Client: My target is a RIO1 family regulatory kinase/ATPase from Streptococcus pneumoniae: MKGVPLNRWVTNNFPLYEVVDKTKDYLLRVSKIVEKLIDLTNKFHSENVYHQDLHLGNILVKDEDEISIIDWEQAVFSNDEKVVHKVAASGFRSWRETLPSEIDWYGIRQIAHYLYMPLVTTSDLTYNYVSQTRIEGKKLFESLGYTREHIDYVESLLSYLDSKCPQIENISRKM

The starting binder is a nanobody: EVQLVESGGGVVQPGGSLRLSCVASRINFGTTVMAWYRQTPGNQRDWLATIGKFGITAYADSVKGRFTVSRDNAKNTVYLQMNSLRPEDTALYYCRDQNNDYWGQGTLVTVSS

Backbone model:
Amino acid sequence: MKGVPLNRWVTNNFPLYEVVDKTKDYLLRVSKIVEKLIDLTNKFHSENVYHQDLHLGNILVKDEDEISIIDWEQAVFSNDEKVVHKVAASGFRSWRETLPSEIDWYGIRQIAHYLYMPLVTTSDLTYNYVSQTRIEGKKLFESLGYTREHIDYVESLLSYLDSKCPQIENISRKM
Amino acid sequence: EVQLVESGGGVVQPGGSLRLSCVASRINFGTTVMAWYRQTPGNQRDWLATIGKFGITAYADSVKGRFTVSRDNAKNTVYLQMNSLRPEDTALYYCRDQNNDYWGQGTLVTVSS
């Protein structure tokens, strides 16, 4: 069965105001997808493969929330030298000089934050509004009746991914 | 069939420590999200802690800093280390497979002088 890009998966599955009759499993599904992304990333990094272009469009979601990573044209096969990337998908690439592995972790981190609160633009992710986004996401899920354990586990996954990205700067932006 | 068996409960003085264990059988333990809960008579089960497959953890505010969840995938076991125990920690403690909604039968912890 053919998968759908993760951005379309989010559009189809994110619990808007019409979630009252649903099973409230979105956050459990997000946690599974994020854990699979971490697992896949550890796997290809252990083989000295670095994707370099991770974003929502390059993640396909299949039945049972199985995922595959596509579009490896930017991949590199060494983590020995830092690189500078001047152009990237908005919100998924740091502008700082980083190791190829760090570029991949930044992409995964940005994807995970978007899955948690996809109601903000990718430009907000680029400006590192992640702390404000988490506050708004947590409020939303609490108001929709999601359980504390599901919310707090996804929050811990986000914090874990934040720790994989030490070059991230918090930038305050007035709206 | 999936079984979750808690152990390690007992009687301890305030300020003391206990380590609970939960052994899972007939489950792919390395891919599960495991959690601990507790229940006092007449109340709903309260979530305490969760641990995912990579050792990523989450804690309820009431136990943060005092309780530590860990796992040993080779033994299909999840642990709850409980320190600085208080009389209000007295409860029946359960482990749960959060992904598949399986529960153990519980182990009793009593904190009293």
């Amino acid at each position: 069965m053919k998968g759908v890009p993760l951005n379309r998966w989010v559009t189809n599955n994110f619990p808007l105001y019409e979630v009252v009759d649903k099973t409230k499993d979105y956050l459990l599904r997000v946690s599974k997808i994020v854990e699979k992304l971490i697992d896949l990333t550890n796997k290809f990094h252990s083989e000295n493969v670095y994707h370099q272009d991770l974003h929502l469009g390059n993640i396909l979601v299949k039945d049972e929330d199985e995922i595959s990573i596509i579009d490896w044209e930017q991949a590199v096969f060494s983590n020995d030298e830092k690189v500078v990337h001047k152009v990237a998908a908005s919100g998924f690439r740091s502008w700082r000089e980083t190791l190829p592995s760090e570029i991949d972790w930044y992409g995964i981190r940005q994807i995970a934050h978007y899955l948690y609160m996809p109601l903000v633009t990718t430009s907000d992710l680029t400006y590192n509004y992640v702390s404000q986004t988490r506050i708004e996401g947590k409020k939303l899920f609490e108001s929709l009746g999601y359980t504390r354990e599901h919310i707090d586990y996804v929050e811990s996954l986000l914090s874990y991914l934040d720790s994989k990205c030490p070059q991230i700067e918090n930038i305050s932006r007035k709206m | 069939e999936v079984q979750l068996v808690e152990s390690g409960g007992g009687v301890v003085q305030p300020g003391g420590s206990l380590r609970l264990s939960c052994v899972a059988s007939r489950i792919n333990f390395g891919t599960t999200v495991m959690a601990w809960y507790r229940q006092t008579p007449g109340n709903q089960r309260d979530w305490l802690a969760t641990i995912g497959k990579f050792g990523i953890t989450a804690y309820a505010d009431s136990v943060k800093g005092r309780f530590t969840v860990s796992r040993d995938n080779a033994k299909n076991t999840v642990y709850l280390q409980m320190n600085s125990l208080r009389p209000e920690d007295t409860a029946l403690y359960y482990c749960r497979d959060q992904n598949n909604d399986y529960w153990g039968q519980g182990t009793l912890v009593t904190v009293s002088s």

How does it sit?

Consultant: It lies against a helical surface. With each chain numbered sequentially, its CDR2 loop sets Phe54 against target Glu35, Ile38 and Asp39, and Ile56 against target Tyr153, Ser156, Leu157 and Tyr160. Binder Tyr37, Trp47 and Arg96 gather around target Glu149. Every structure and binding effect here comes from computation rather than measurement.

Client: Binder Ala58 rests on target Asp152. What does A58Y do?

Consultant: Predicted affinity is far lower than the starting design's. No reliable pose emerges, but a bulky ring probably lacks room so near the helix.

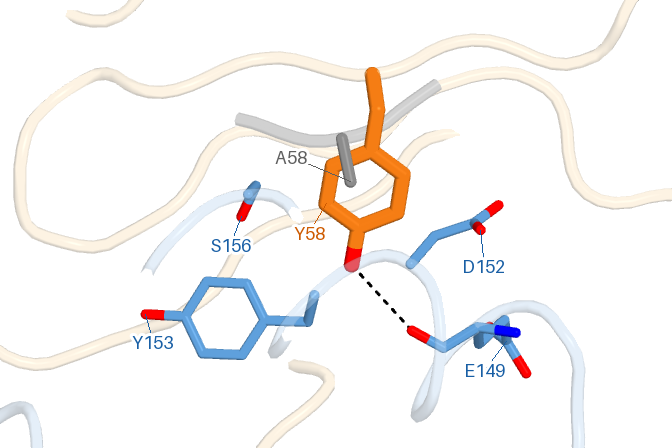
A58Y near target Asp152 and Tyr153, with the old side chain gray, the new one orange and target residues blue. Only one of the repeated predictions is pictured each time, with dashes for its possible hydrogen bonds; the text follows the consensus of the predictions, so the two can differ.

Client: What about V33I in CDR1, where the valine touches target Tyr153?

Consultant: Predicted binding is stronger, and this candidate becomes the incumbent. Ile33 reaches target Glu35. Binder Gly52 gains a backbone hydrogen bond to target Tyr153, binder Ala58 meets the same ring, and binder Asp61 forms a salt bridge with target Arg148. The extra carbon may fill a gap and settle the neighboring loop.

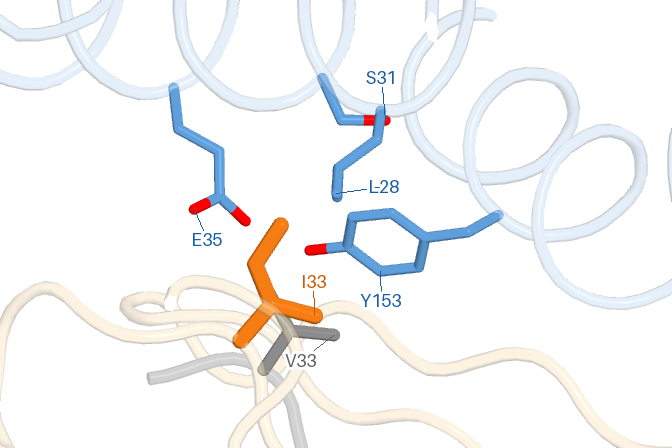
V33I among target Leu28, Ser31, Glu35 and Tyr153.

Client: And F54K/A58K? Binder Phe54 covers target Glu35, Ile38 and Asp39, while Ala58 now meets target Asp152 and Tyr153.

Consultant: The predicted effect is strongly negative, with no dependable pose. Lysines might seem suited to these acidic neighbors, but losing the ring or crowding position 58 could outweigh any attraction.

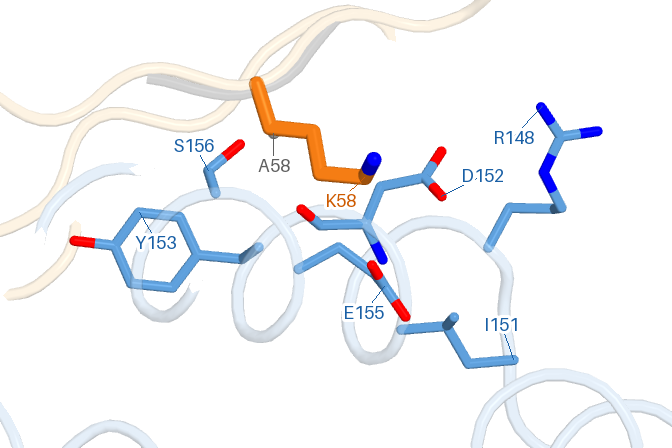
A58K, laid onto the earlier design's pose, near target Asp152, Tyr153 and Glu155.

Client: In CDR3, Asn99 lies against target Lys32. How does N99D fare?

Consultant: Predicted affinity is essentially unchanged, so the incumbent stays. Asp99 only grazes the lysine, which suggests the opposite charges form no useful pair.

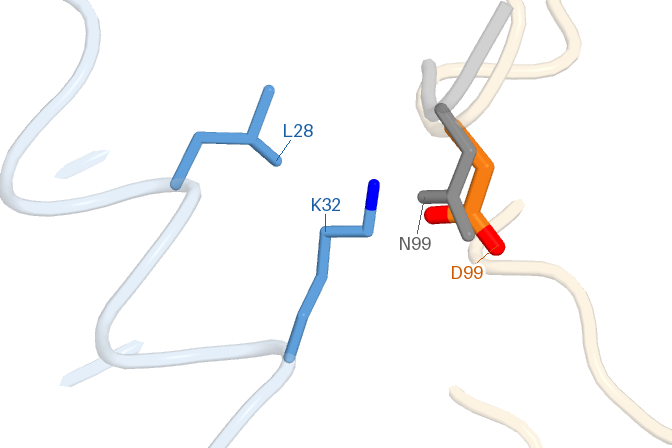
N99D beside target Leu28 and Lys32.

Client: Binder Ile51 makes only glancing contact with target Tyr153. What happens with I51A?

Consultant: Predicted affinity decreases. Ala51 has no lasting target contact, and although binder Phe54 picks up target Tyr160, binder Gly52 loses its hydrogen bond. The isoleucine probably supports the loop from within.

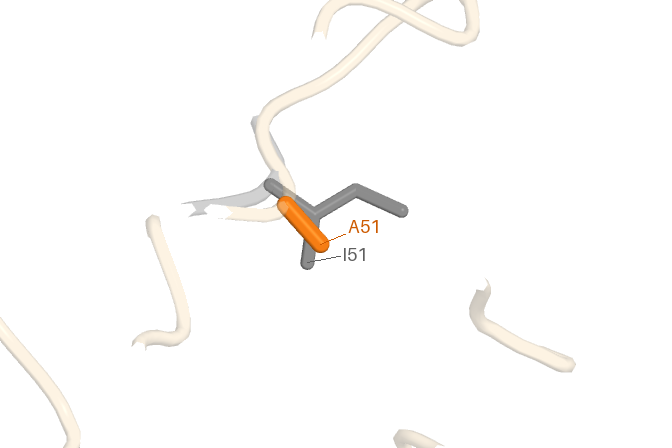
I51A, with no target residue close enough to be drawn.

Client: Take K53L/I56P. Binder Lys53 has a salt bridge to target Asp39, and Ile56 lies on target Tyr153, Ser156, Leu157 and Tyr160.

Consultant: That candidate is a poorer predicted binder. Leu53 trades the bridge for a backbone hydrogen bond to target Glu35. Pro56 misses target Ser156, and binder Thr57 loses its backbone bond to that serine. Proline may distort this stretch, though either substitution could be responsible.

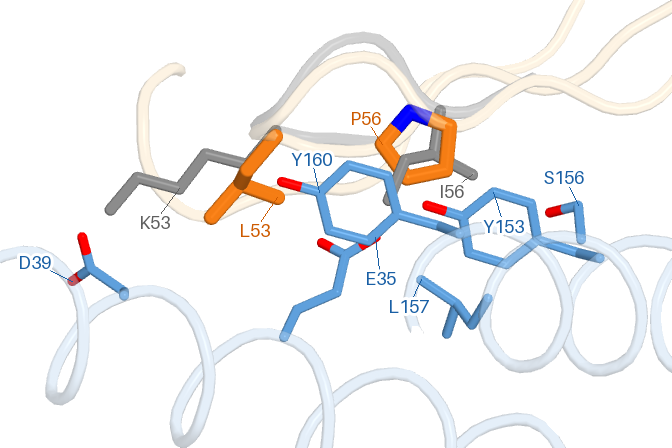
K53L/I56P with target Glu35, Asp39, Tyr153 and Ser156.

Client: What if I56F replaces the isoleucine on that same patch?

Consultant: Predicted binding is much weaker. No trustworthy placement results; the patch is largely hydrophobic, but a phenyl ring may be too big for it.

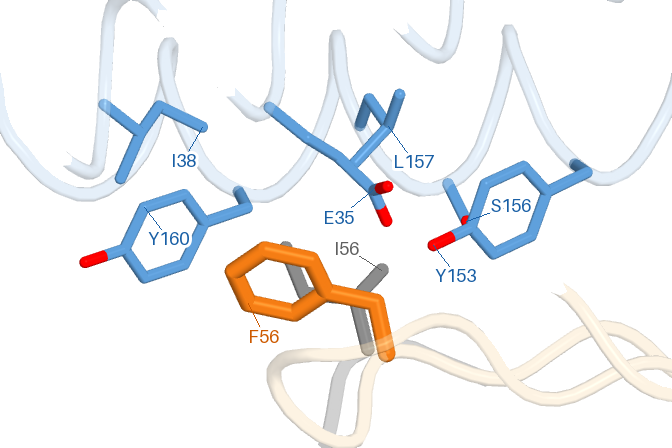
I56F near target Tyr153, Ser156, Leu157 and Tyr160.

Client: Binder Gly52 hydrogen-bonds through its backbone to target Tyr153. What follows from G52M?

Consultant: Predicted affinity decreases sharply, and the binding geometry becomes uncertain. Having no side chain, glycine likely permits a close approach or a backbone turn that methionine prevents.

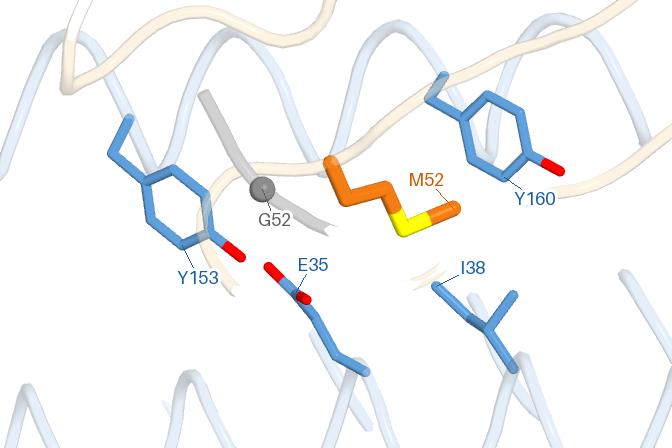
G52M amid target Glu35, Ile38, Tyr153 and Tyr160.

Client: Binder Thr50 also leans on target Tyr153. How about T50G?

Consultant: It is a far poorer predicted binder. Gly50 holds no lasting contact, binder Gly52 and Ala58 lose their interactions with target Tyr153, and binder Gln98 loses a hydrogen bond to target Glu149. Threonine seems to brace the surrounding interface.

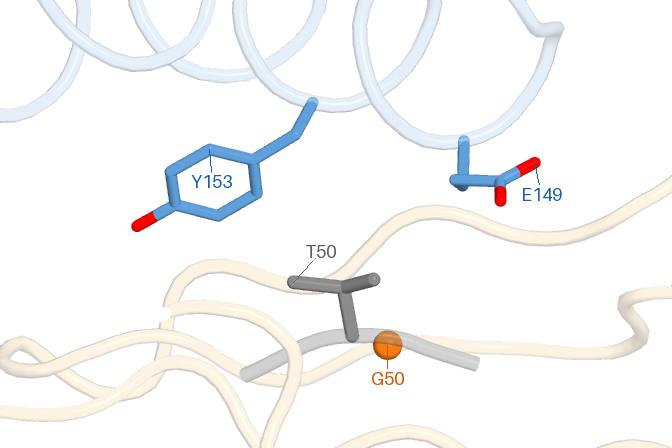
T50G beside target Glu149 and Tyr153.

Client: Consider T32N/K53P. Binder Thr32 has no regular target partner, and Lys53 pairs with target Asp39.

Consultant: Predicted affinity is higher, so both join V33I in the incumbent. Asn32 still has no regular partner, while Pro53 presses on target Glu35, which binder Phe54 releases. The salt bridges from binder positions 53 and 61 disappear. Proline may stiffen the loop in a suitable shape, but the two substitutions' contributions cannot be separated.

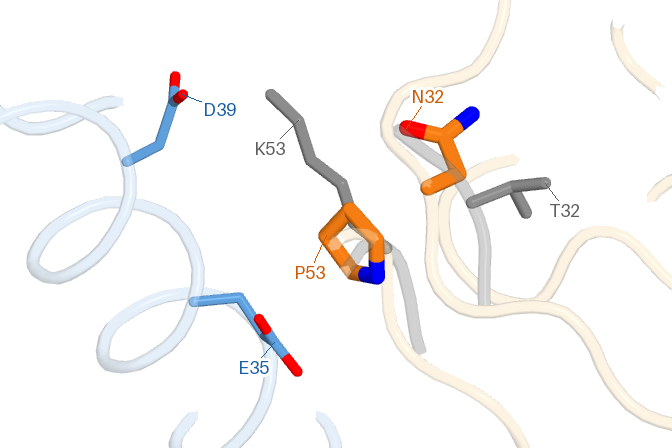
T32N/K53P with target Glu35 and Asp39.

Client: On this incumbent, what does G52Q do to the glycine bonded to target Tyr153?

Consultant: The predicted effect is large and negative, leaving no convincing pose. A polar side chain fares like methionine, which points to space or backbone shape as the constraint.

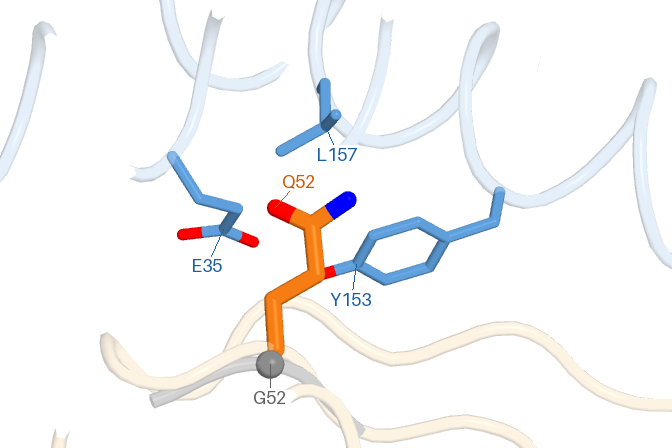
G52Q, laid onto the earlier design's pose, near target Glu35, Tyr153 and Leu157.

Client: And T50R, replacing the threonine against target Tyr153?

Consultant: Predicted affinity is much lower. Arg50 keeps that contact and forms a salt bridge with target Glu149, but binder Arg96 loses its own bridge there. The newcomer apparently displaces an existing partner while adding bulk and charge.

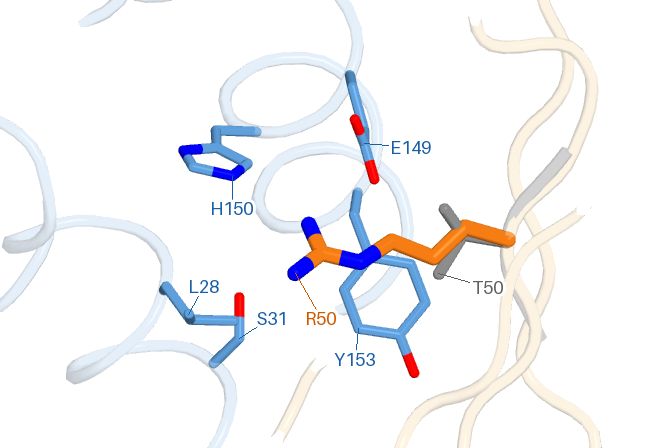
T50R near target Glu149, His150 and Tyr153.

Client: What about I56L/T57V? Binder Ile56 occupies the patch around target Leu157, and Thr57 has its backbone bond to target Ser156.

Consultant: Predicted binding is far weaker. Leu56 touches the same residues, but Val57 merely brushes the serine. Binder Ile33 leaves target Tyr153, though binder Asp61 regains its bridge to target Arg148. Since the lost hydrogen bond uses the backbone, either substitution may be shifting the loop.

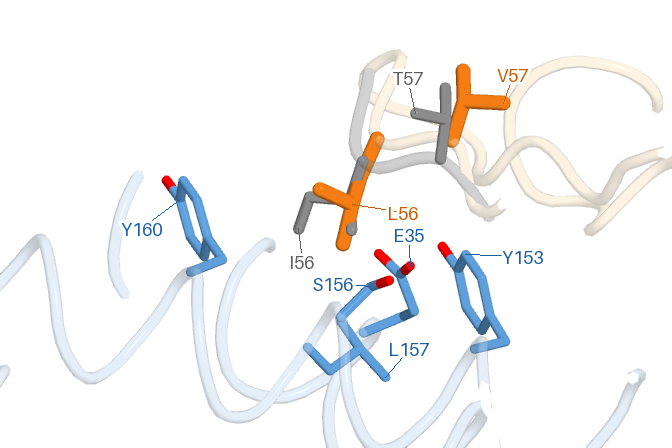
I56L/T57V against target Tyr153, Ser156, Leu157 and Tyr160.

Client: T50F/I56L changes two binder residues that touch target Tyr153. How does it compare?

Consultant: This candidate is a much poorer predicted binder, and its placement is unresolved. Phenylalanine could overfill position 50, although the leucine, shared with the previous candidate, may contribute.

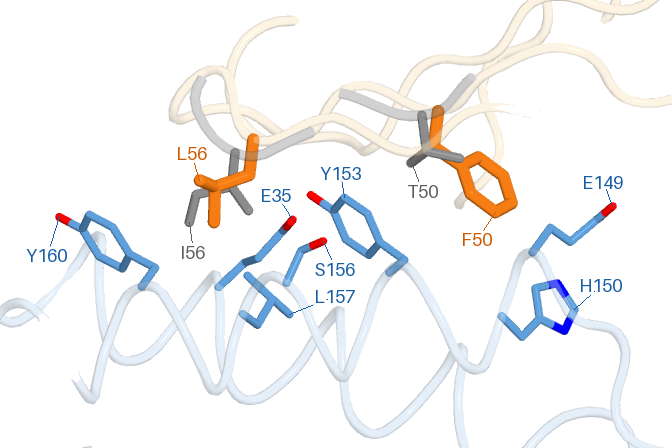
T50F/I56L with target Glu149, Tyr153 and Leu157.

Client: And I56T alone, where isoleucine spans target Tyr153, Ser156, Leu157 and Tyr160?

Consultant: Predicted affinity is about the same, and the incumbent keeps isoleucine. Thr56 retains all but target Tyr160, while binder Asn99 gains a backbone hydrogen bond to target Lys32. Threonine, like isoleucine, branches at its first side-chain carbon, so that compact shape may be what matters.

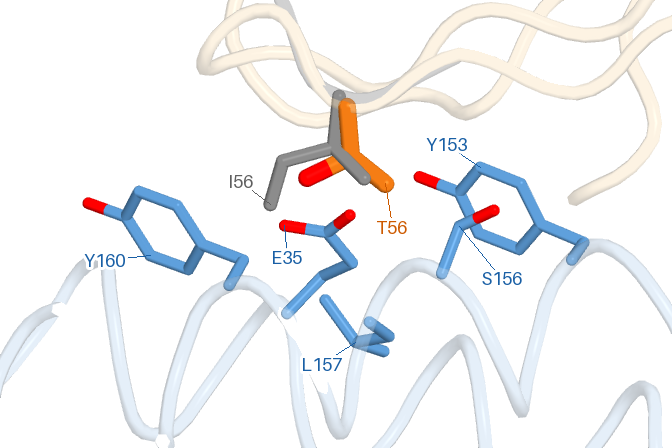
I56T beside target Tyr153, Ser156, Leu157 and Tyr160.

Client: What does I56E/T57S do, changing that isoleucine and the threonine bonded to target Ser156?

Consultant: Predicted affinity decreases greatly, with no credible pose to inspect. Burying a charge against a mostly hydrophobic patch is a plausible cost, but the serine's share is unknown.

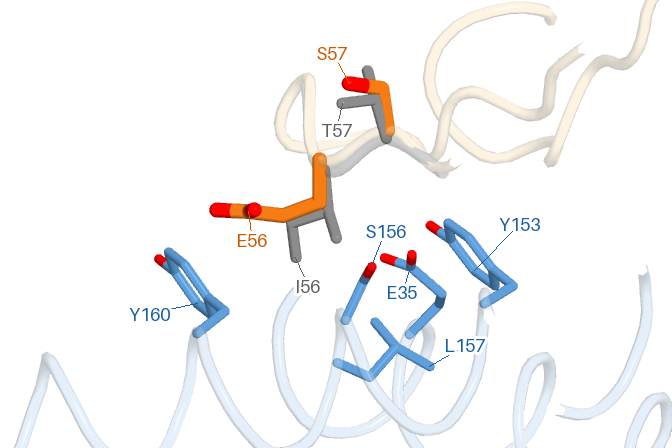
I56E/T57S, laid onto the earlier design's pose, near target Tyr153, Ser156 and Leu157.

Client: Binder Phe54 currently rests on target Ile38 and Asp39. What about F54Y?

Consultant: Predicted affinity increases, making this the incumbent. Tyr54 keeps both contacts, reaches target Asn42 and hydrogen-bonds to target Asp39. Binder Ile56 also gains a backbone bond to target Tyr153. Tyrosine likely suits this mixed surface by preserving the ring while offering the acid a hydroxyl.

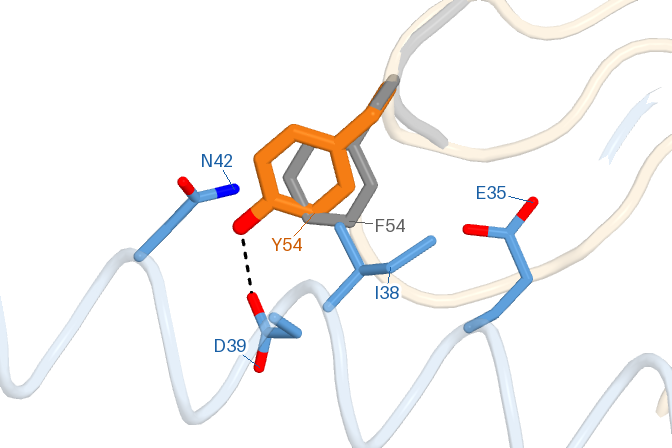
F54Y with target Glu35, Ile38, Asp39 and Asn42.

Client: With binder Ile56 now making that bond as well as covering its usual patch, how does I56F fare?

Consultant: Predicted binding is much weaker than the incumbent's. Phe56 reaches target Glu35 but loses the bond and its contact with target Ser156. Binder Tyr54 swaps target Ile38 for Glu35, and binder Ile33 leaves target Ser31 and Glu35. The larger ring appears to push its neighbors out of place.

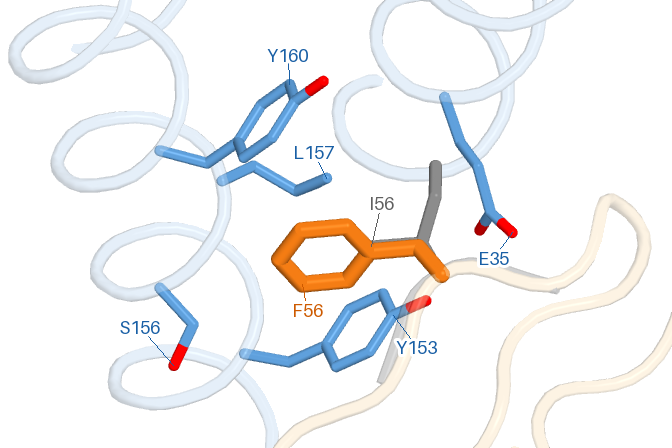
I56F, with the old binder laid onto the new pose, near target Glu35, Tyr153 and Tyr160.

Client: Which design comes out best overall?

Consultant: The one carrying T32N/V33I/K53P/F54Y, a far better predicted binder than the start, with a confidently modelled interface: EVQLVESGGGVVQPGGSLRLSCVASRINFGTNIMAWYRQTPGNQRDWLATIGPYGITAYADSVKGRFTVSRDNAKNTVYLQMNSLRPEDTALYYCRDQNNDYWGQGTLVTVSS

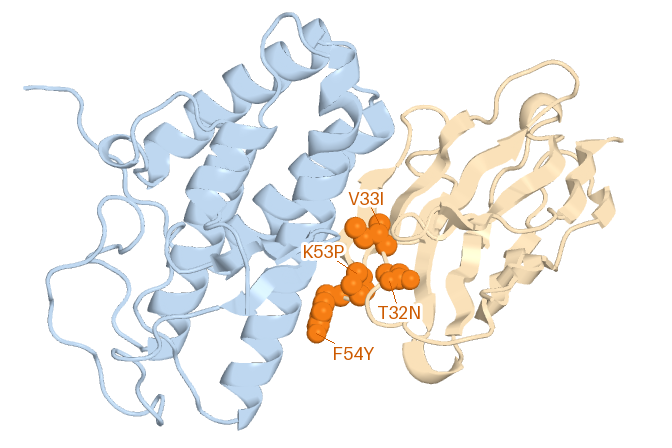
The final complex, with the target pale blue, the binder pale orange and the side chains changed by T32N/V33I/K53P/F54Y as orange spheres.

Client: So what does this target want from a binder?

Consultant: The predictions favor a close fit around target Tyr153: isoleucine at binder position 33, threonine at 50, glycine at 52, a small residue at 58, and a compact branched one, isoleucine or threonine, at 56. Binder Ile51 and perhaps Pro53 seem to shape the loop, letting the backbone of Thr57 reach target Ser156. At binder position 54, they favor an aromatic ring that can also hydrogen-bond to target Asp39. Target Glu149 is already well served by binder Tyr37, Trp47, Arg96 and Gln98.

They argue against bulk at binder positions 50, 52, 56 and 58, and against trimming 50 or 51. Adding a charge simply because an opposite one lies nearby brings no predicted gain in these candidates; shape appears to matter more.